The target is the YtkA-like protein from Bacilli.

Target sequence: MFKKRNLALLLGSVLLLAACNGDEETEESDEHQGHDQDHDSSEVAMLEVEIDMPDTATAGESIEIGAHVTYDGEDETEADQVEFEIKLDDESLDSIVAEHTEDGNYVIEYTFEDTGEYEVIAHTDAHSLHTMPNQTITVED

Starting minibinder sequence: SLLEEFERFLKDFRRALRRESRISSEDAYERFFREELGDFFRRYPRIGRLYRREKRKVPGDLPFSQELQIIYQRIRRRLRAQ

The predicted pose of the binder on its target:
Amino acid sequence: MFKKRNLALLLGSVLLLAACNGDEETEESDEHQGHDQDHDSSEVAMLEVEIDMPDTATAGESIEIGAHVTYDGEDETEADQVEFEIKLDDESLDSIVAEHTEDGNYVIEYTFEDTGEYEVIAHTDAHSLHTMPNQTITVED
Amino acid sequence: SLLEEFERFLKDFRRALRRESRISSEDAYERFFREELGDFFRRYPRIGRLYRREKRKVPGDLPFSQELQIIYQRIRRRLRAQ
């Protein structure tokens, strides 16, 4: 629950509000730079993870679940940890640490025992960063 | 250093995140992060000010995990430049 505001806290210190206002609006004075407003966000290195698994699987059959990890657009072969979490209906069924195979790919073998709509989350740590993409897989008879 | 304390906090947070079996979405991740931040920002108010400054500059439509990556790296850059 967020709180809108409490007007009863207004005091005779109203004059100080004017001094605080100036600093918040100076961020728009960046006119002599380029005109590309997204320049700073595009220049930071990003940890990115793509889950590689089929959209569907057959219960009782082993499949391969993978994650391709990149940092600053390059394959990340030394992630601190890639861990796949397997969930069904808010219940975490398994958490499995994957090993690097090659070219930034981290892979496990997994068998879904029962039918259902599962969520697979790839918890990935590297370069003091964390990301946790998820992808759904439908398991059928 | 201040950066090392922030990096340690992030490492401890990631460890705690993995123990929480109900964190499976970006919104849940952000809520859990905010719960853990309060004590850290009270202990290190300079990081709290930097965090809020950099957060205002990040596009509002990014997943929180990507937003946090940007904020951390900009804070790291500022603290290393000192």
């Amino acid at each position: 629950m967020f709180k809108k505001r409490n007007l009863a806290l207004l005091l005779g210190s109203v004059l100080l509000l004017a001094a605080c206002n100036g600093d918040e609006e100076t961020e728009e004075s960046d006119e002599h730079q380029g005109h590309d407003q997204d320049h700073d966000s595009s220049e930071v290195a990003m940890l990115e993870v793509e889950i590689d698994m089929p959209d569907t699987a057959t219960a009782g059959e082993s499949i391969e679940i993978g994650a391709h990890v990149t940092y600053d657009g390059e394959d990340e072969t030394e992630a601190d940890q890639v861990e796949f979490e397997i969930k069904l209906d808010d219940e975490s069924l398994d958490s499995i640490v994957a090993e690097h195979t090659e070219d930034g790919n981290y892979v496990i073998e997994y068998t879904f025992e029962d039918t259902g709509e599962y969520e697979v989350i790839a918890h990935t740590d590297a370069h003091s960063l964390h990301t946790m993409p998820n992808q759904t897989i439908t398991v059928e008879d | 250093s201040l950066l090392e304390e922030f990096e340690r906090f992030l490492k401890d947070f990631r460890r705690a995140l993995r123990r929480e079996s109900r964190i499976s979405s970006e919104d849940a991740y952000e809520r859990f992060f905010r719960e853990e931040l309060g004590d850290f920002f009270r202990r290190y108010p300079r990081i709290g000010r930097l965090y809020r400054r950099e957060k205002r500059k990040v596009p509002g439509d990014l997943p929180f995990s990507q937003e946090l990556q940007i904020i951390y790296q900009r804070i790291r850059r500022r603290l290393r430049a000192q």

Every effect on binding described here, like every structure, is a computational prediction rather than a measurement.

## Candidate 1: S21P

S21 lies in a binder loop and only grazes target E85 and S92. Replacing it with proline is predicted to improve binding, and this candidate becomes the incumbent, the design on which further changes are made and judged. P21 makes no lasting target contact. The binder shifts, its S24 leaving target K87 and its R74 leaving target D40. The contacts do not explain the gain, though proline may stiffen the loop in a useful shape.

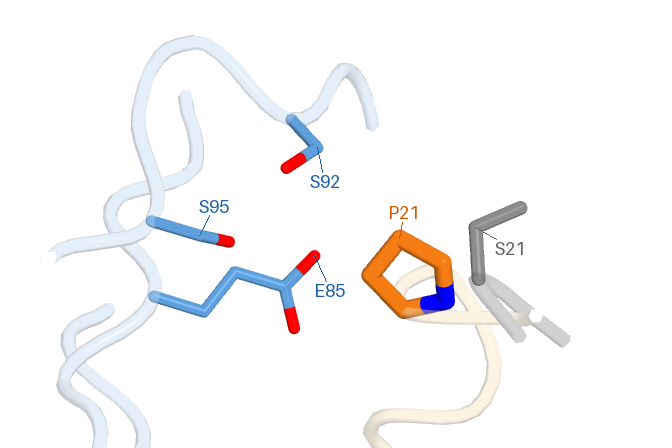
S21P near target E85, S92 and S95, with the old side chain gray, the new one orange and target residues blue. The close-ups each come from a single predicted structure, whose polar contacts are dashed; the description keeps to bonds found in a majority of the models.

## Candidate 2: R18N, Q69V, Q73F, A81N

In helix 1, R18 touches target Q81 and forms a salt bridge with D125. In helix 4, Q69 rests against target M46, L47 and L129 and hydrogen-bonds to the L47 backbone. Q73 meets target V44 and A45, bonding to the A45 backbone, while binder A81 has no steady partner.

Together the changes are predicted to impair binding severely, and they are dropped. The binder can no longer be placed reliably. Valine and phenylalanine side chains cannot form the old hydrogen bonds, and asparagine cannot form a salt bridge, so any of these losses could contribute.

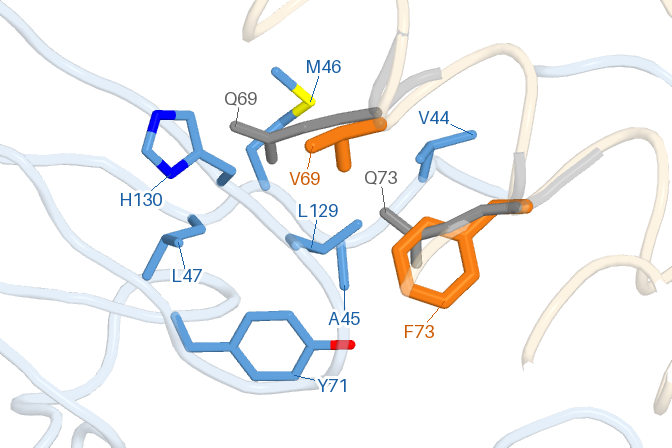
Q69V and Q73F laid onto the incumbent's pose, with target V44, A45, M46, L47 and L129.

## Candidate 3: R14L, E26Q, Q69R, I70V

R14 in helix 1 lies against target S128 and H130 and bonds to the S128 backbone, while E26 in helix 2 skims target M132. In helix 4, Q69 holds the target's L47 backbone and I70 touches target M46. This set is computed to be highly unfavorable, and the incumbent stands. No dependable bound structure emerges. Leucine gives up a hydrogen bond and arginine may be too long for position 69, but the effects cannot be separated.

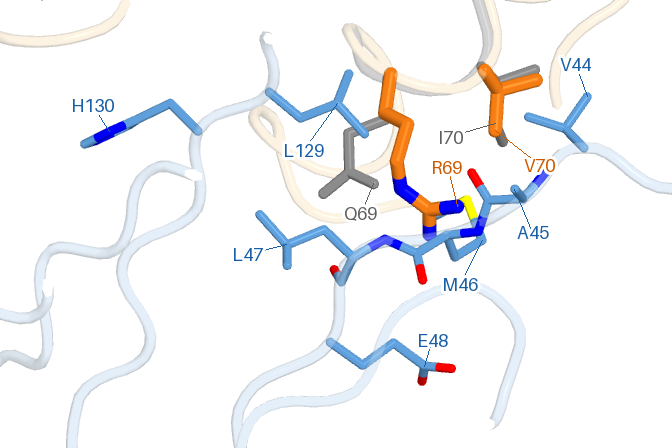
Q69R and I70V superimposed on the incumbent's pose, beside target M46, L47, E48 and L129.

## Candidate 4: R18Q, Q69L

These changes replace the arginine paired with target D125 and the glutamine bonded to target L47. The candidate is expected to be a far weaker binder and is set aside. Its position on the target is uncertain. Glutamine keeps polarity without charge, and leucine keeps bulk without an amide, so a lost polar interaction at either site is a plausible cause.

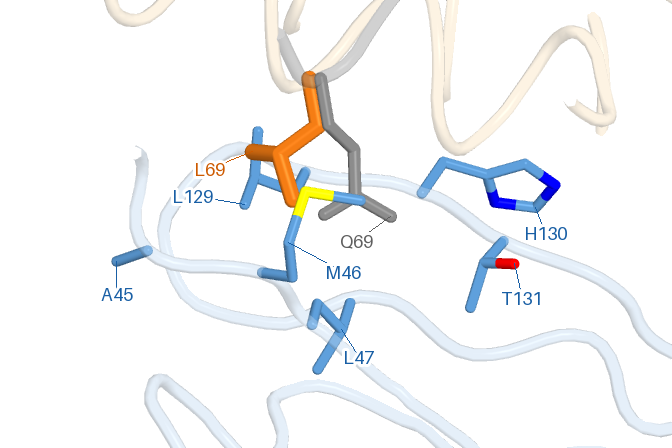
Q69L laid onto the incumbent's pose, among target M46, L47 and L129.

## Candidate 5: Q69L, R77Y

Here R18 stays, and the change at Q69 is paired with one at R77, a helix 4 residue that only brushes target E43 and V44. The pair is predicted to be very damaging and is discarded, again without a reliable complex. Replacement of Q69 is common to candidates 2 through 5. Although never isolated, it suggests that this site needs a backbone hydrogen bond despite its hydrophobic surroundings.

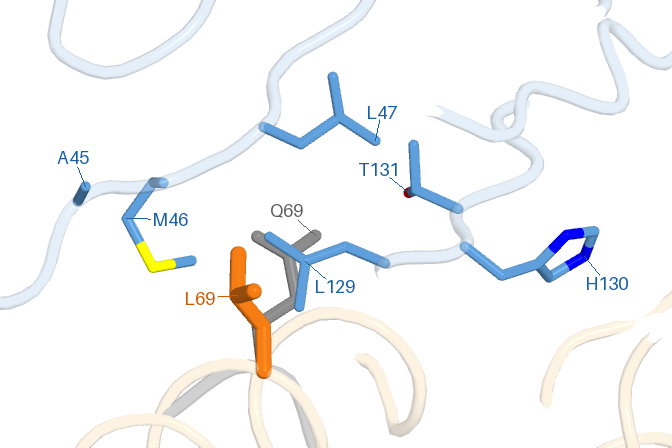
Q69L overlaid on the incumbent's pose, with target A45, M46, L47 and L129.

## Candidate 6: Q73L

Binder Q73 touches target V44 and A45 and bonds to the A45 backbone. Leucine here is predicted to impair binding greatly, so glutamine stays. In the shifted complex, L73 keeps both neighbors and adds target L129, and binder R14 reaches target D125, but the bond to A45 is gone. Extra nonpolar contact apparently cannot compensate for depriving a backbone group of its partner.

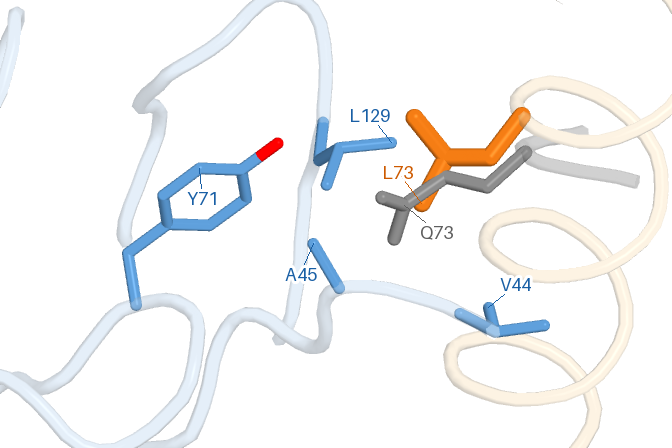
Q73L with target V44, A45, Y71 and L129.

## Candidate 7: Q66R

Q66, early in helix 4, leans on target M46. Arginine is computed to be favorable and enters the incumbent. R66 preserves that contact and adds a salt bridge to target E48, a likely source of the gain: its long stem can cover methionine while its tip reaches the acid. As the binder resettles, R14 meets target D125 and Q73 bonds to target Y71, while S24 leaves target I121 and S65 loses its bond to target T131.

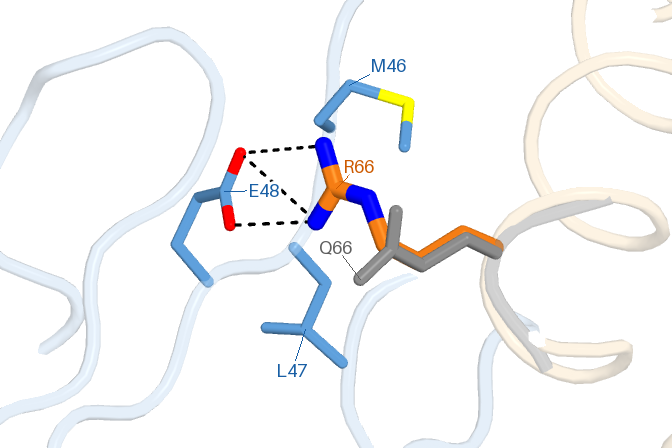
Q66R with target M46, L47 and E48, the old binder laid onto the new pose.

## Candidate 8: K11R, R34E

Neither K11 in helix 1 nor R34 in helix 2 contacts the target consistently. The two changes are predicted to be advantageous, and both are carried forward. With a shift in pose, R11 touches and hydrogen-bonds to target S128, while E34 remains unengaged. Arginine's longer reach may explain the result, but the charge reversal could also contribute.

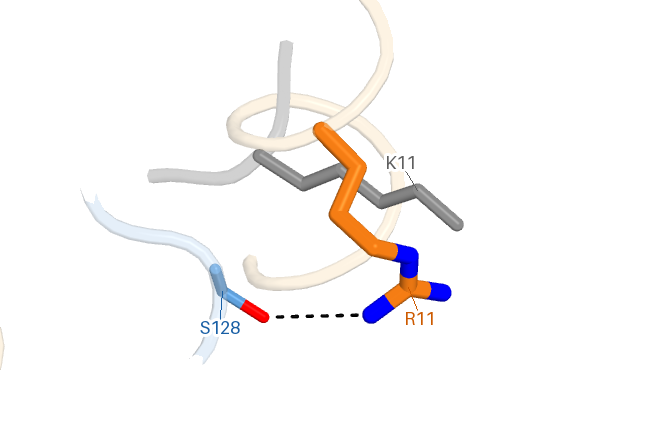
K11R beside target S128.

## Candidate 9: I23V, Y72F

The binder's loop residue I23 lightly touches target H123 and M132, and Y72 in helix 4 sits against target L129. Trimming both is computed to be strongly unfavorable, leaving the incumbent in place. F72 keeps its contact, and the V23 backbone bonds to target H123. The binder moves so that Q73 meets target L129 and R77 bonds to the target's E43 backbone. However, R11 releases target S128 and Y29 loses its bond to the target's H130 backbone, losses that may outweigh the gains.

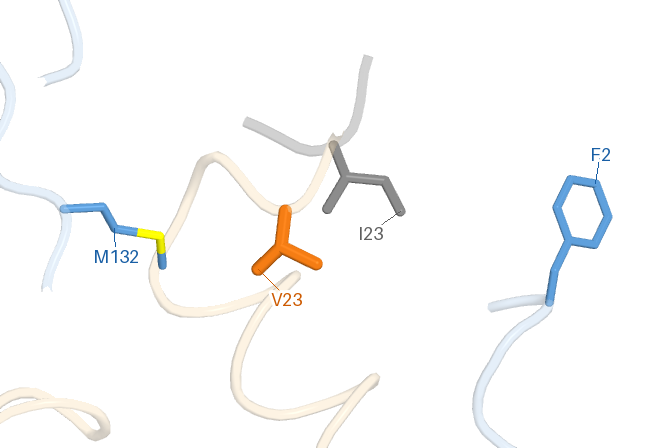
I23V with target F2 and M132.

## Candidate 10: L10Q, R18S, R66M, Y72W

L10 in helix 1 touches target S128, R18 pairs with target D125, R66 engages target M46 and E48, and Y72 covers target L129. A much weaker binder is expected from these changes, and none is kept. No trustworthy pose is found. Removing both salt bridges is a plausible cause, though the polar glutamine or bulky tryptophan may also fit poorly.

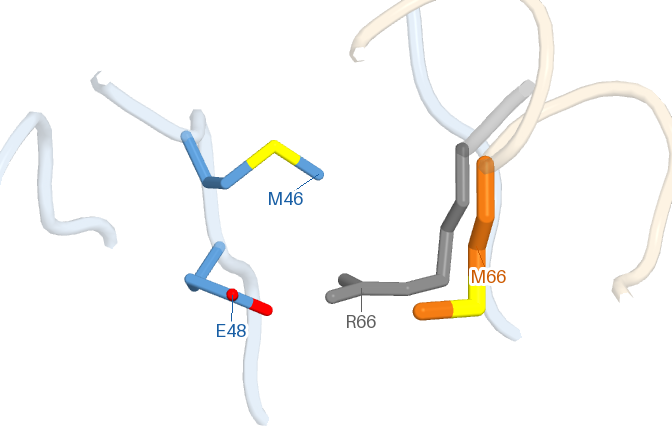
R66M laid onto the incumbent's pose, next to target M46 and E48.

## Candidate 11: Y72F, R78E

The tyrosine against target L129 again loses its hydroxyl, now alongside a charge reversal at R78, a helix 4 residue with no stable target contact. The combination is predicted to impair binding sharply and is rejected. In the shifted pose, F72 still touches target L129 and binder Q73 joins it, but binder R11 and R14 both lose contacts with target S128. Suspicion falls on Y72F, shared with candidate 9, although neither candidate isolates it.

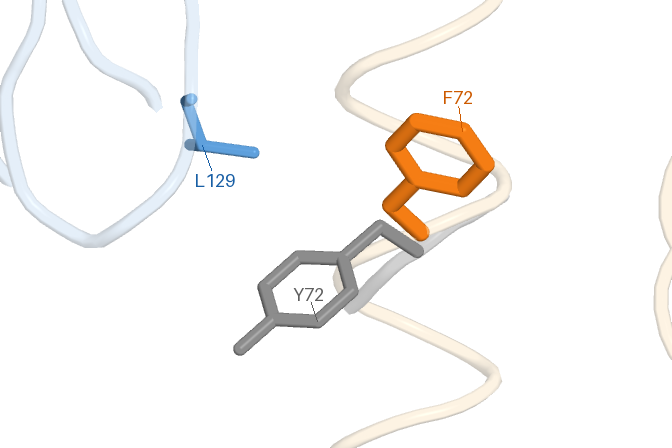
Y72F at target L129, the old binder laid onto the new pose.

## Candidate 12: R52E

R52 in helix 3 has no steady partner on the target. Reversing its charge is predicted to be tolerated, with binding about the same, so the incumbent remains. E52 is equally unengaged, which probably explains the indifference, although a shift brings binder I70 against target S41.

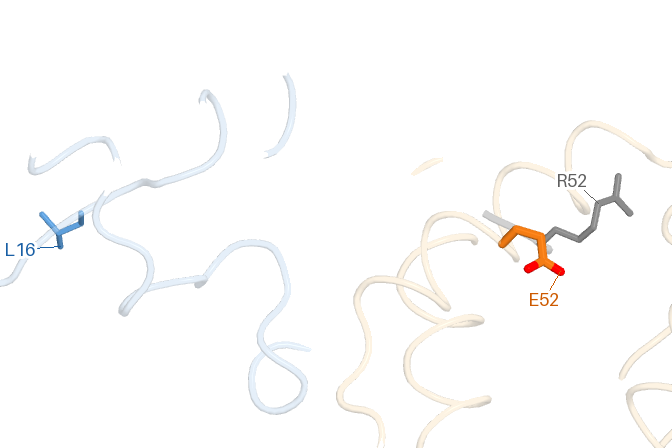
R52E with target L16.

## Candidate 13: I23V, F40L, R52E, R78E

I23 grazes target H123 and M132, whereas binder F40 in helix 2, R52 and R78 make no persistent target contact. Changing all four is predicted to improve binding, giving a new incumbent. The new side chains engage the target no more than the old ones, but the pose adjusts. Binder E7 and R14 gain hydrogen bonds to target S128, and Q73 reaches target L129. Meanwhile R11 leaves target S128, and R14 loses a salt bridge to target D80.

The benefit seems indirect, perhaps through internal packing or overall charge, and no single change can claim it. It does show that I23V and R78E are acceptable in this combination.

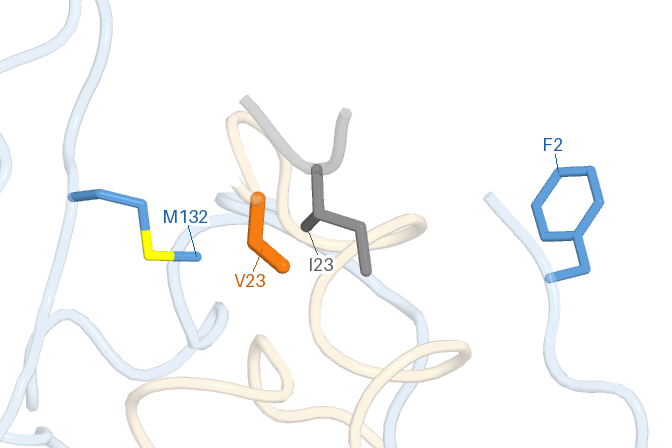
I23V shown with target F2 and M132.

## Candidate 14: L10Y, E34I, R66D, R76K

L10 touches target S128, binder E34 has no regular partner, and R66 engages target M46 and E48. R76 in helix 4 hydrogen-bonds to target S128 and the H127 backbone. The set is predicted to be severely damaging and is not retained. The binding geometry is unresolved, but aspartate could repel target E48, and lysine may not reproduce arginine's spread of hydrogen bonds.

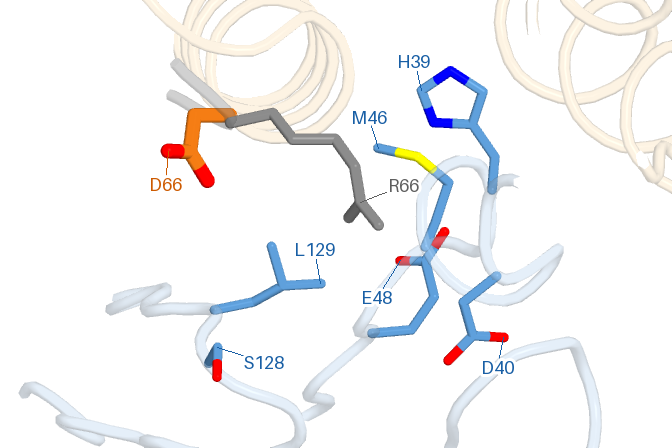
R66D with target residues including M46 and E48.

## Candidate 15: F64W

F64 in helix 4 makes no sustained contact with the target. With tryptophan here, the design is expected to be a far weaker binder, so phenylalanine stays. W64 reaches target M132 and binder R22 pairs with target E85, but binder S24 loses its hold on target K87 and I121. The larger ring may win its contact by pushing the binder out of a better position.

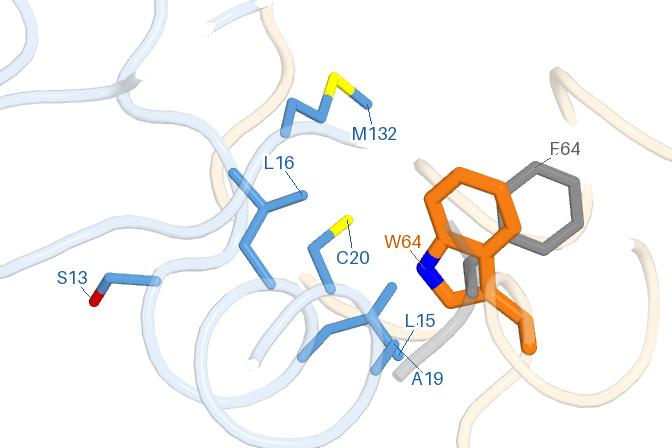
F64W with target M132, L15, L16 and A19.

## Candidate 16: R76Y

This change alone replaces the arginine bonded to target S128 and the H127 backbone. It is computed to be highly unfavorable, and R76 is retained. No convincing bound arrangement remains. Tyrosine's rigid ring and lone hydroxyl probably cannot serve this target loop as a flexible, charged side chain with several donors does.

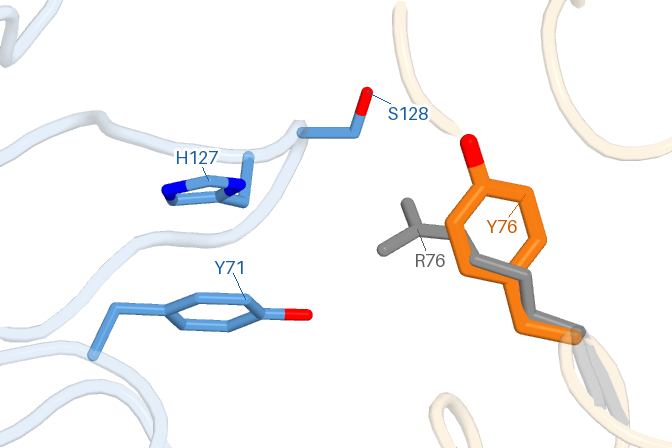
R76Y laid onto the incumbent's pose, near target Y71, H127 and S128.

## Candidate 17: Y72F

Y72, still against target L129, is now changed by itself. The effect on binding is computed to be about neutral, and the incumbent keeps tyrosine. F72 maintains the contact, though a shift takes binder R66 off target M46. The ring thus appears sufficient here. The large predicted losses of candidates 9 and 11 probably depend on their accompanying changes or on the earlier sequence.

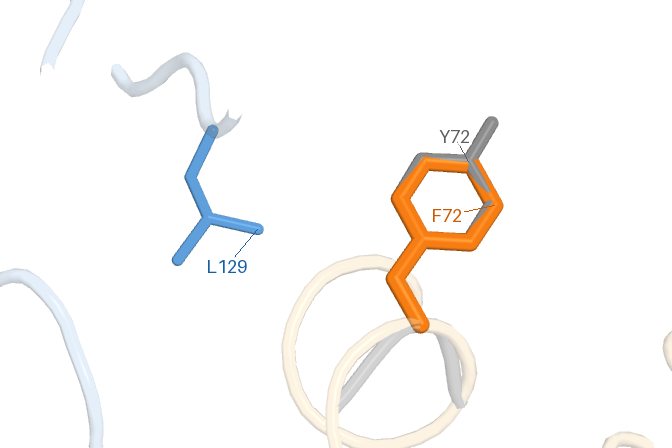
Y72F beside target L129, with the old binder laid onto the new pose.

## Candidate 18: D27Q, D61E

D27 in helix 2 and D61 in a binder loop both lack steady target contacts. Their replacement is predicted to leave binding essentially unchanged and is not adopted. The pose shifts, but neither new residue engages the target, consistent with positions that contribute little to the interface.

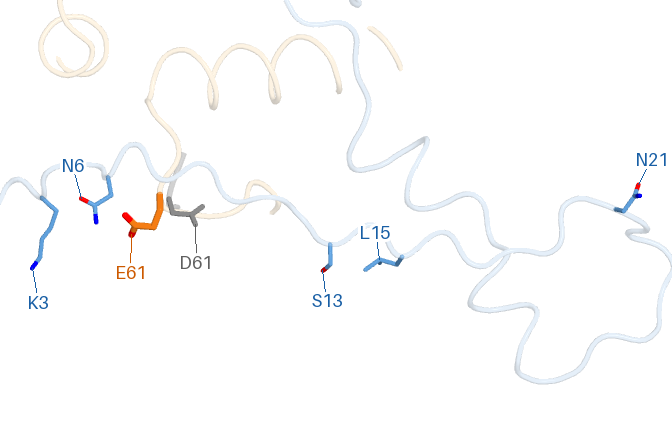
D61E with target K3, N6, S13, L15 and N21.

## The resulting design

Candidate 13 is the best design overall and is expected to be a far stronger binder than the start, with a confidently predicted interface. It carries K11R, S21P, I23V, R34E, F40L, R52E, Q66R and R78E.

Final sequence: SLLEEFERFLRDFRRALRREPRVSSEDAYERFFEEELGDLFRRYPRIGRLYEREKRKVPGDLPFSRELQIIYQRIRRELRAQ

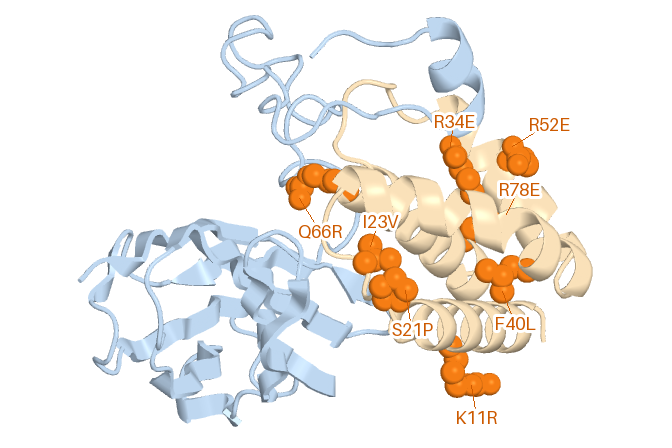
The whole final complex, with the target pale blue, the binder pale orange and side chains that differ from the start as orange spheres.

The predictions favor a binder whose helix 4 covers target V44, M46, L47 and L129 while supplying hydrogen bonds to the nearby backbone. That means glutamine at 73 for target A45, arginine at 76 for target H127 and S128, and, on evidence from combined changes, glutamine at 69 for target L47. Arginine at 66 adds a salt bridge to target E48. Isoleucine at 70 and an aromatic ring at 72 provide nonpolar cover for target M46 and L129.

In helix 1, E7, L10 and R14 gather around target S128, L17 meets target H130, and R18 supplies a positive charge for target D125, although none is tested alone. The modelled interface is completed by binder R22 at target E83 and H123, S24 at target K87 and I121, and Y29 at target M132, with proline favored at loop position 21.

The predictions argue against hydrophobic replacements for the two glutamines, tyrosine at 76, tryptophan at 64 and, less directly, removing the positive charge at 18 or 66. Against this target, they favor preserving hydrogen bonds to the backbone over adding nonpolar contact.